Target, phosphoribosylglycinamide formyltransferase from an Alphaproteobacteria bacterium: MPDNRKARVAVLISGNGSNLQALIDAAANPDYPATIELVISNKDDIYGLTRAQQAGISQHVIELKHYQSREECDEAMHEALIEFNIDYVVLAGFMRLLTPQFVNKWEGKMINIHPSLLPSFKGSHAVHDALRYGVKVTGCTVHFVTSEMDSGPIIIQSTVPVYNQDDEARLLDRIHEAEYTSLPLALQLLTSGRLSIHDRRVHINTL

Starting minibinder, 79 residues: MEEIKERIERLKKNIEEIEEAKEKLREIFKEVAKEAEESKGEVSEELKKLLKKMSKILNVMFEILIRLRKELREAEEKL

The site on the target ran from a helix bearing Gln53 and Gln54, across a strand from Gln59 to Ile62, to a helix where Ala76 and Ala80 lay among Glu72, Glu79 and Glu83. The binder faced it with two helices. All structures and binding outcomes here were predicted by computation, and none was measured. Each trial modified the parent, the best design so far, which was replaced only by a better variant.

## Trial 1: K70F

The binder's Lys70, on helix 2, formed a salt bridge with target Glu72. With K70F in place, the target was predicted to be engaged far worse than by the parent. No reliable pose emerged, probably because an uncharged ring could not pair with the carboxylate.

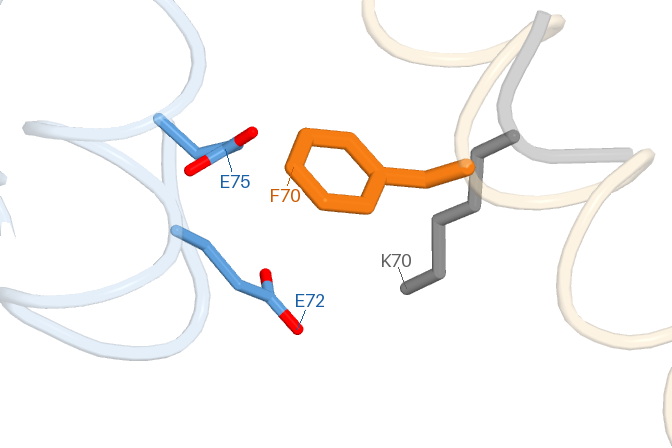
K70F near target Glu72 and Glu75, with the old side chain gray, the new one orange and target residues blue. Each close-up shows one of several predicted models, with close polar atoms joined by dashes; the description keeps to bonds found in a majority of the models.

## Trial 2: I66A

A turn earlier, binder Ile66 rested against target Ala76 and Glu79. I66A caused a large loss of predicted affinity. The model could not place the binder with confidence, suggesting that a methyl group was too small to cover this patch.

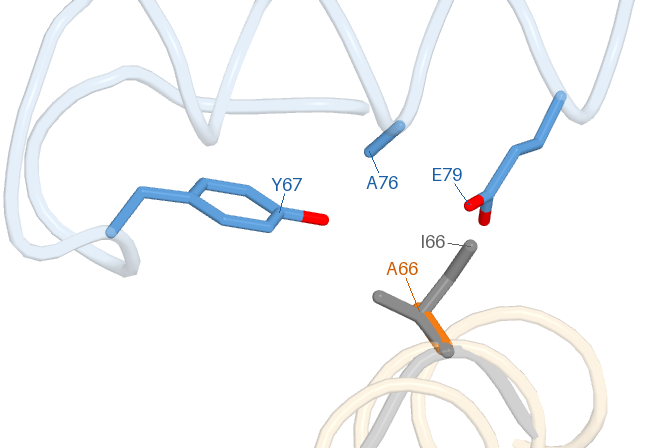
I66A with target Tyr67, Ala76 and Glu79.

## Trial 3: S55V

Ser55, on the binder's helix 2, lay against target Gln53 and Gln59. Computationally, the S55V variant bound far less favorably than the parent. Its pose was uncertain, and a branched, nonpolar side chain may have fitted poorly between the two amides.

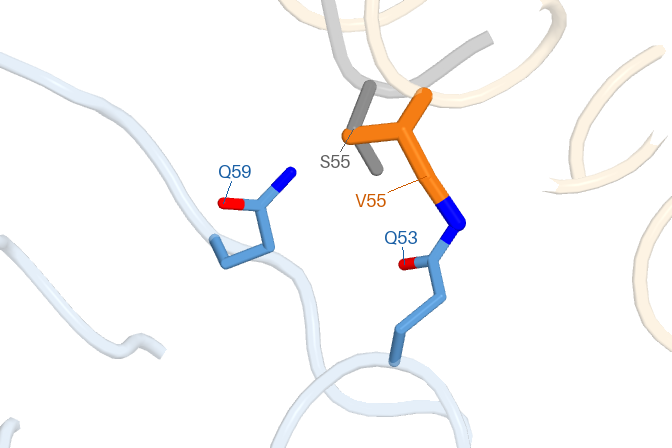
S55V with target Gln53 and Gln59.

## Trial 4: R26K, N59H, F62L

In the binder, Arg26 touched target Phe84, Asn59 hydrogen-bonded to target His60 and the Val61 backbone, and Phe62 contacted target His60, Ile62 and Ala80. The predicted change in binding was a large decrease. No dependable pose was found. Hydrogen bonding and packing may both have suffered, but the mutations could not be judged separately.

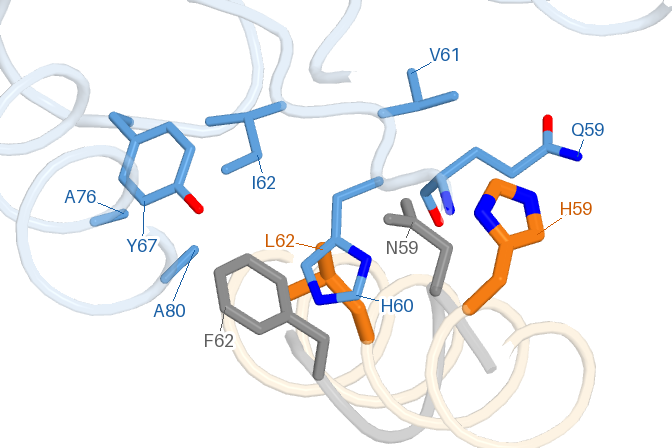
F62L and N59H with target His60, Val61, Ile62 and their neighbors.

## Trial 5: F62W

F62W enlarged the binder ring that sat on target His60, Ile62 and Ala80. Applied to the parent, it strongly disfavored predicted binding. Tryptophan kept those contacts, reached target Ala76 and hydrogen-bonded to target Glu83. However, binder Asn59 and Ile66 lost packing, and binder Arg69 lost its salt bridge to target Glu79. The larger ring probably displaced its neighbors.

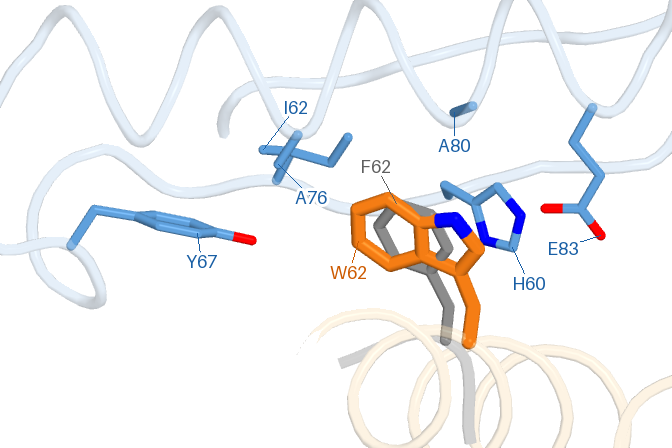
F62W with target His60, Ile62, Ala76, Ala80 and Glu83.

## Trial 6: R26Y, E37V, E63Q

Binder Arg26 leaned on target Phe84, binder Glu37 had no stable partner, and binder Glu63 grazed target Val61 and His66. With these mutations, modelled engagement was far worse than the parent's. The pose was unresolved. Arg26 had the most contact to lose, but its role was not isolated.

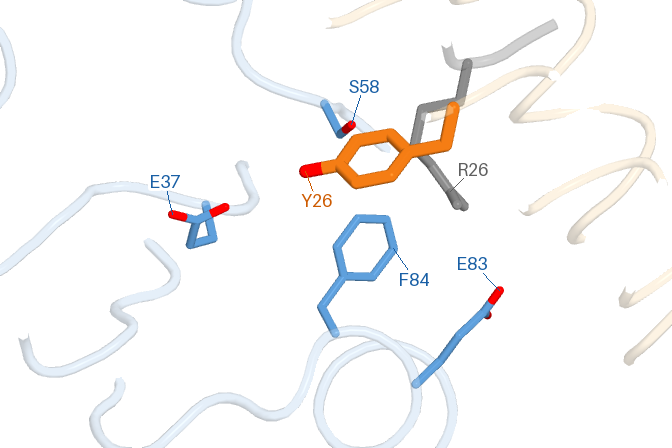
R26Y with target Glu37, Ser58, Glu83 and Phe84.

## Trial 7: K56I, R69Y, K70R

All three binder residues formed salt bridges, Lys56 with target Asp44 and Asp45, Arg69 with Glu79, and Lys70 with Glu72. Predicted affinity fell sharply. No convincing pose remained. Removing two positive charges opposite acidic residues was a plausible cause, although the charge-preserving K70R could also have contributed.

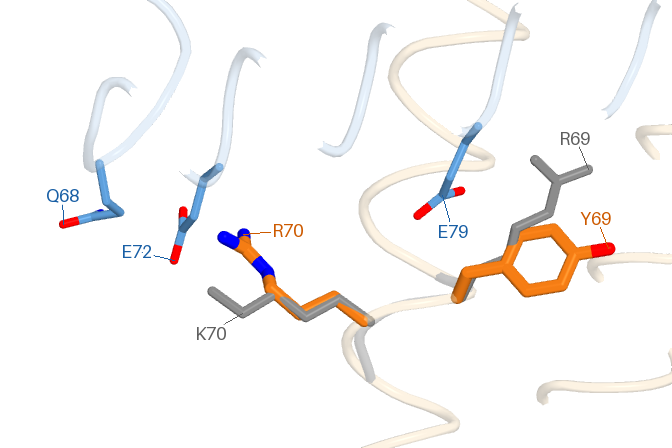
R69Y and K70R, laid onto the parent's pose, with target Gln68, Glu72 and Glu79.

## Trial 8: F29H

Phe29, on the binder's helix 1, covered target Gln53 and Gly56. In the calculation, the F29H variant bound much less favorably than the parent. Its placement was unreliable. Glycine leaves backbone exposed for a flat ring to lie on, a role the smaller, more polar histidine probably filled poorly.

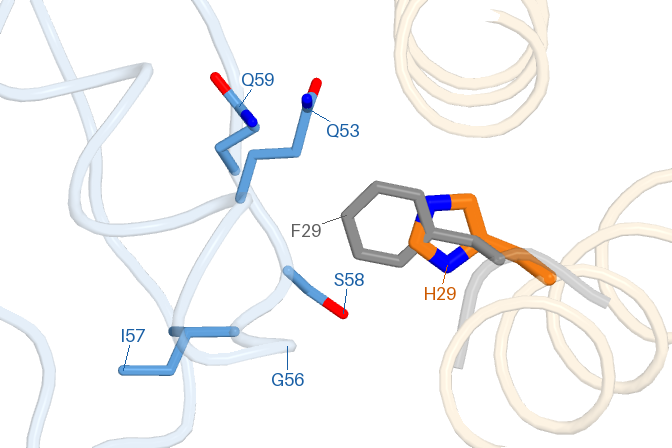
F29H with target Gln53, Gly56 and Ile57.

## Trial 9: N59Q

Binder Asn59 touched target His60 and Val61, hydrogen-bonding to the former and to the latter's backbone. N59Q lengthened it by one methylene, and predicted binding increased. The variant became the parent.

Glutamine kept both hydrogen bonds, and binder Lys22 gained one to target His60. Binder Lys56 lost its salt bridges to target Asp44 and Asp45, so these appeared dispensable. The longer amide may have reached the strand while letting the helices settle more favorably.

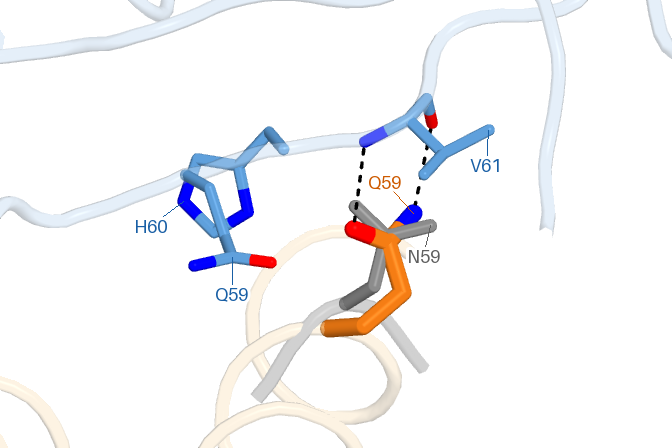
N59Q with target Gln59, His60 and Val61.

## Trial 10: F62N

F62N put a small amide in place of the binder ring on target His60, Ile62 and Ala80. It was predicted to disfavor binding heavily. No trustworthy pose resulted. Taken with the tryptophan result, this suggested that the patch needed a nonpolar group of about phenylalanine's size.

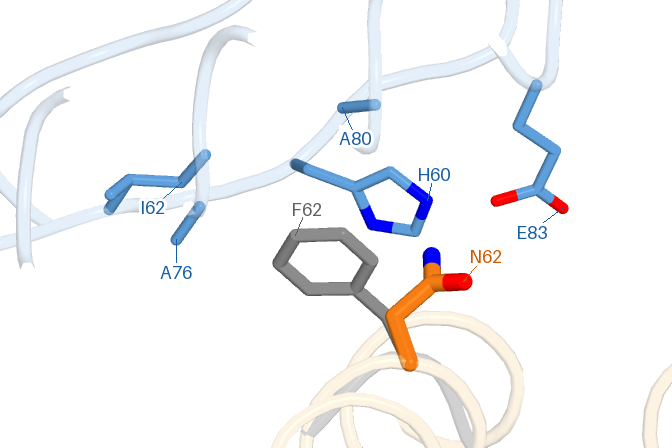
F62N, laid onto the parent's pose, with target His60, Ile62 and Ala80.

## Trial 11: K48E

Binder Lys48, on helix 2, lay against target Gln54. With K48E in place, predicted engagement was worse than the parent's. Glutamate hydrogen-bonded to target Gln53 instead, while binder Ser55 lost its packing there. The new bonds may not have repaid the lost contacts and the added negative charge near an acidic surface.

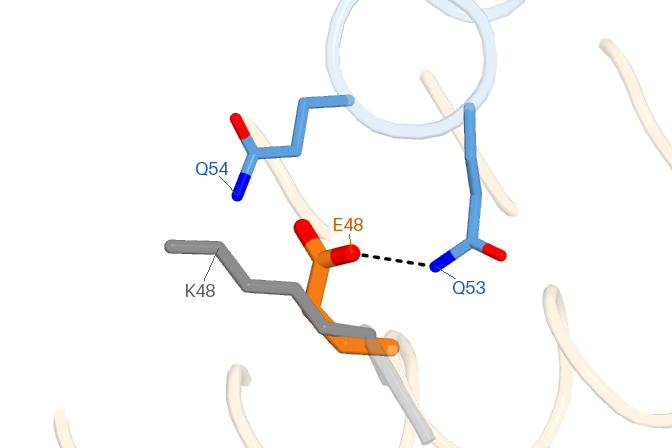
K48E with target Gln53 and Gln54.

## Trial 12: K48E, I66V, K70F

Binder Lys48 touched target Gln54, Ile66 touched target Ala76 and Glu79, and Lys70 paired with target Glu72. The combination cost a great deal of predicted affinity. The pose was again uncertain. K48E and K70F had each been unfavorable alone, so little could be inferred about I66V.

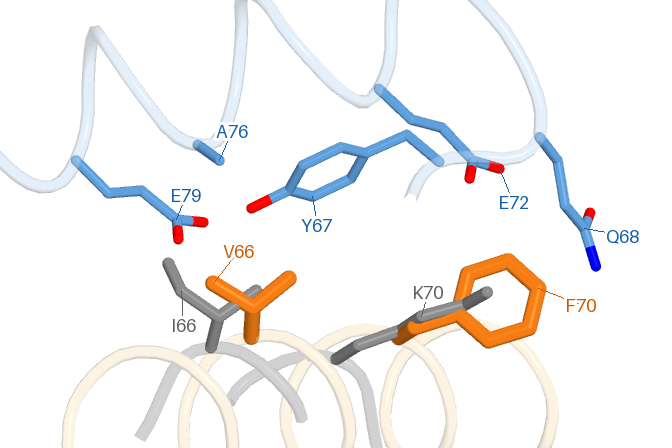
I66V and K70F with target Tyr67, Glu72, Ala76 and Glu79.

## Trial 13: E37R, L58E, I66V

Binder Glu37 had no lasting contact, Leu58 brushed target His60, and Ile66 rested on target Ala76 and Glu79. Computationally, the variant bound more favorably than the parent, and all three mutations were carried forward.

Binder Arg37 hydrogen-bonded to the backbone of target Gln54. Binder Glu58 hydrogen-bonded to target Ser58 and lay against His60, while binder Val66 touched target Tyr67 and Ala76. The new polar contacts may have outweighed the losses, which included the bond from binder Gln59 to target His60 and the salt bridge from binder Arg69 to target Glu79. No single mutation could be credited.

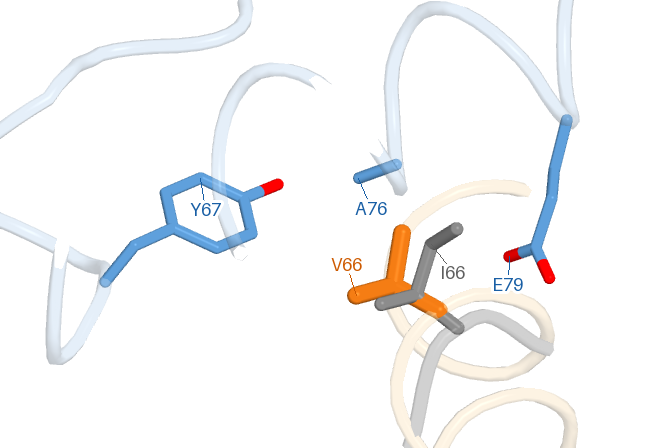
I66V with target Tyr67, Ala76 and Glu79.

## Trial 14: K22R, L51I, E58M

Binder Lys22 bonded to target His60 and Glu83, Leu51 skimmed target Gln53 and Gln54, and Glu58 engaged target Ser58 and His60. Predicted binding decreased greatly. Arg22 kept lysine's partners and Ile51 packed against target Gln53, but Met58 only grazed target His60. Losing the hydrogen bond to target Ser58 may have contributed, although three changes left the cause open.

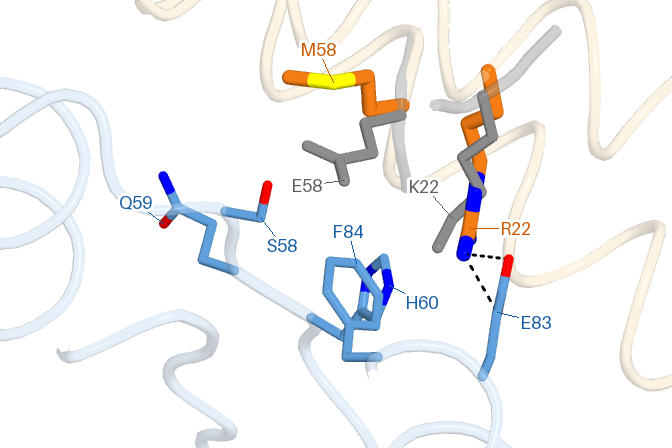
K22R and E58M with target Ser58, His60 and Glu83.

## Trial 15: K22G, S55L, R73G

Binder Lys22 held target His60 and Glu83, Ser55 touched target Gln53 and hydrogen-bonded to target Gln59, and Arg73 paired with target Glu79. Applied to the parent, the mutations strongly disfavored modelled binding. Neither glycine kept a steady contact, and Leu55 met both glutamines without the hydrogen bond. The lost polar interactions probably mattered, and glycine also tends to destabilize helices.

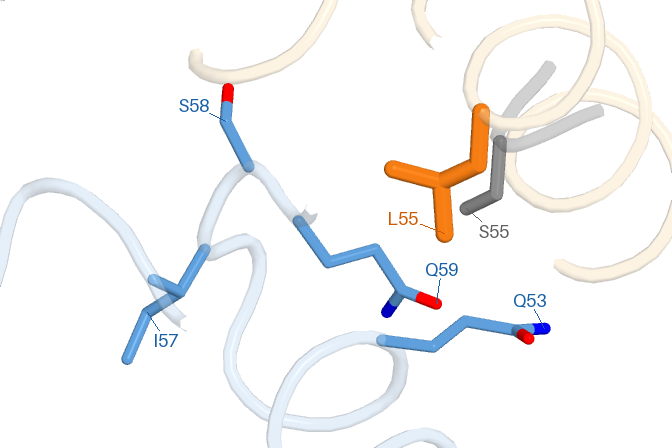
S55L with target Gln53 and Gln59.

## Trial 16: A33N

Ala33, on the binder's helix 1, lightly touched the target from Gln53 to Gly56. With A33N, the target was predicted to be engaged less well than by the parent. Asparagine hydrogen-bonded to the backbone of target Gln54 and contacted target Gly56. However, binder Phe29 left target Ile57, Lys30 left target Glu37, and Lys48 left target Gln54, suggesting that the added bulk shifted the helices.

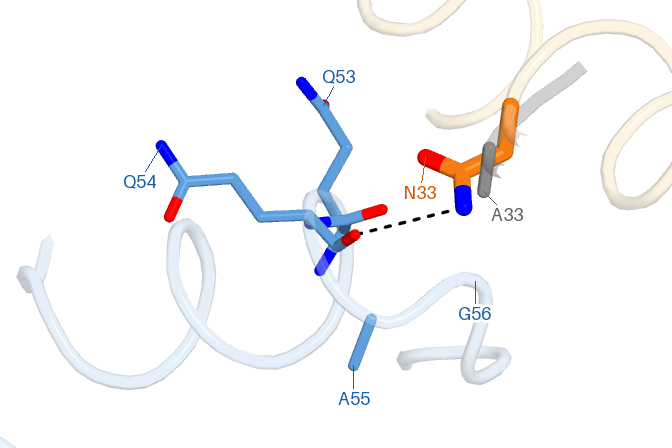
A33N with target Gln53, Gln54, Ala55 and Gly56.

## Trial 17: E58Q

Binder Glu58 hydrogen-bonded to target Ser58 and touched His60. E58Q brought essentially no gain or loss of predicted affinity, and the parent was retained. Glutamine kept the hydrogen bond with less packing, so the negative charge appeared unnecessary.

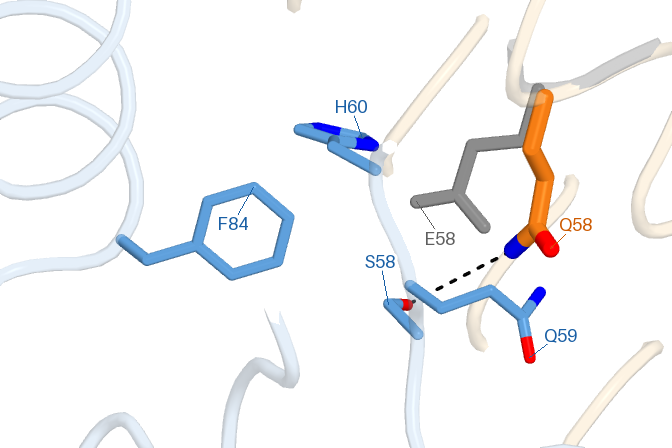
E58Q with target Ser58, His60 and Phe84.

## Trial 18: K22R, R37Q, L65M

Binder Lys22 engaged target His60 and Glu83, Arg37 bonded to the target's Gln54 backbone, and Leu65 just reached target Glu83. In the model, the variant bound less favorably than the parent. Arg22 and Gln37 preserved their predecessors' bonds, while Met65 made no steady contact and binder Glu58 lost its packing on target Ser58. These small differences did not clearly explain the result.

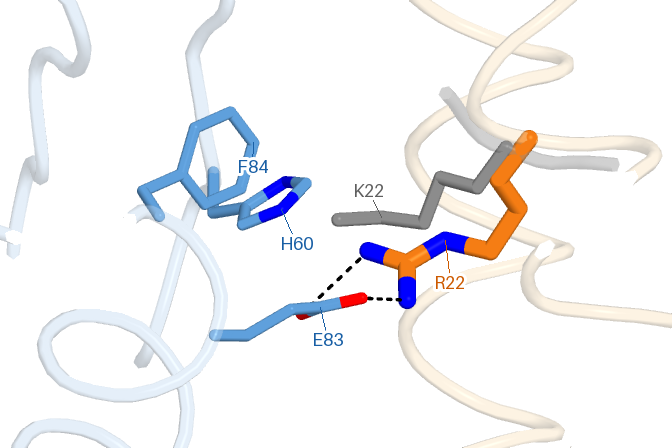
K22R with target His60, Glu83 and Phe84.

## The final design

The best design came from trial 13 and carried E37R, L58E, N59Q and I66V. It was predicted to bind far better than the starting design, with a confidently modelled interface.

Final sequence: MEEIKERIERLKKNIEEIEEAKEKLREIFKEVAKEARESKGEVSEELKKLLKKMSKIEQVMFEILVRLRKELREAEEKL

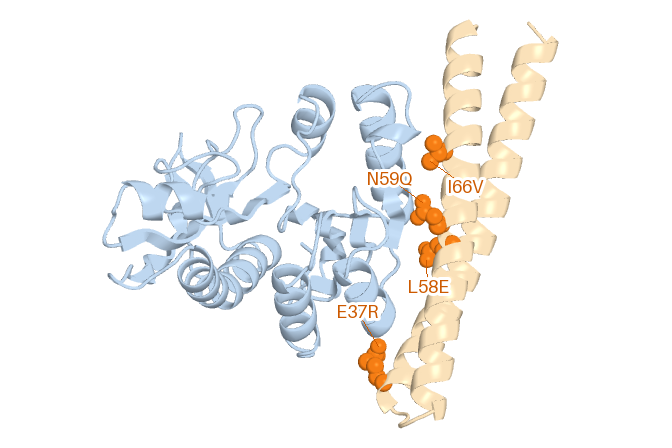
The final complex, with the target pale blue, the binder pale orange and the mutated side chains as orange spheres.

The predictions favored a binder with phenylalanine at position 29, over target Gln53, Gly56 and Ile57, and at position 62, over target His60 and Ile62. Position 66 suited a branched aliphatic side chain against target Ala76. Along the target's strand, they favored a small serine at binder position 55, glutamate or glutamine at 58, and glutamine at 59. Binder Lys22, Arg69, Lys70 and Arg73 complemented target Glu72, Glu79 and Glu83, though only Lys70 was changed alone. Binder Arg37 and Lys48 held target Gln54 at the other end.

The predictions argued against resizing or polarizing the two rings, cutting position 66 back to alanine, enlarging positions 33 and 55, placing glutamate at 48, or removing positive charge opposite the acidic helix. A new hydrogen bond was not enough when it came at the expense of neighboring contacts.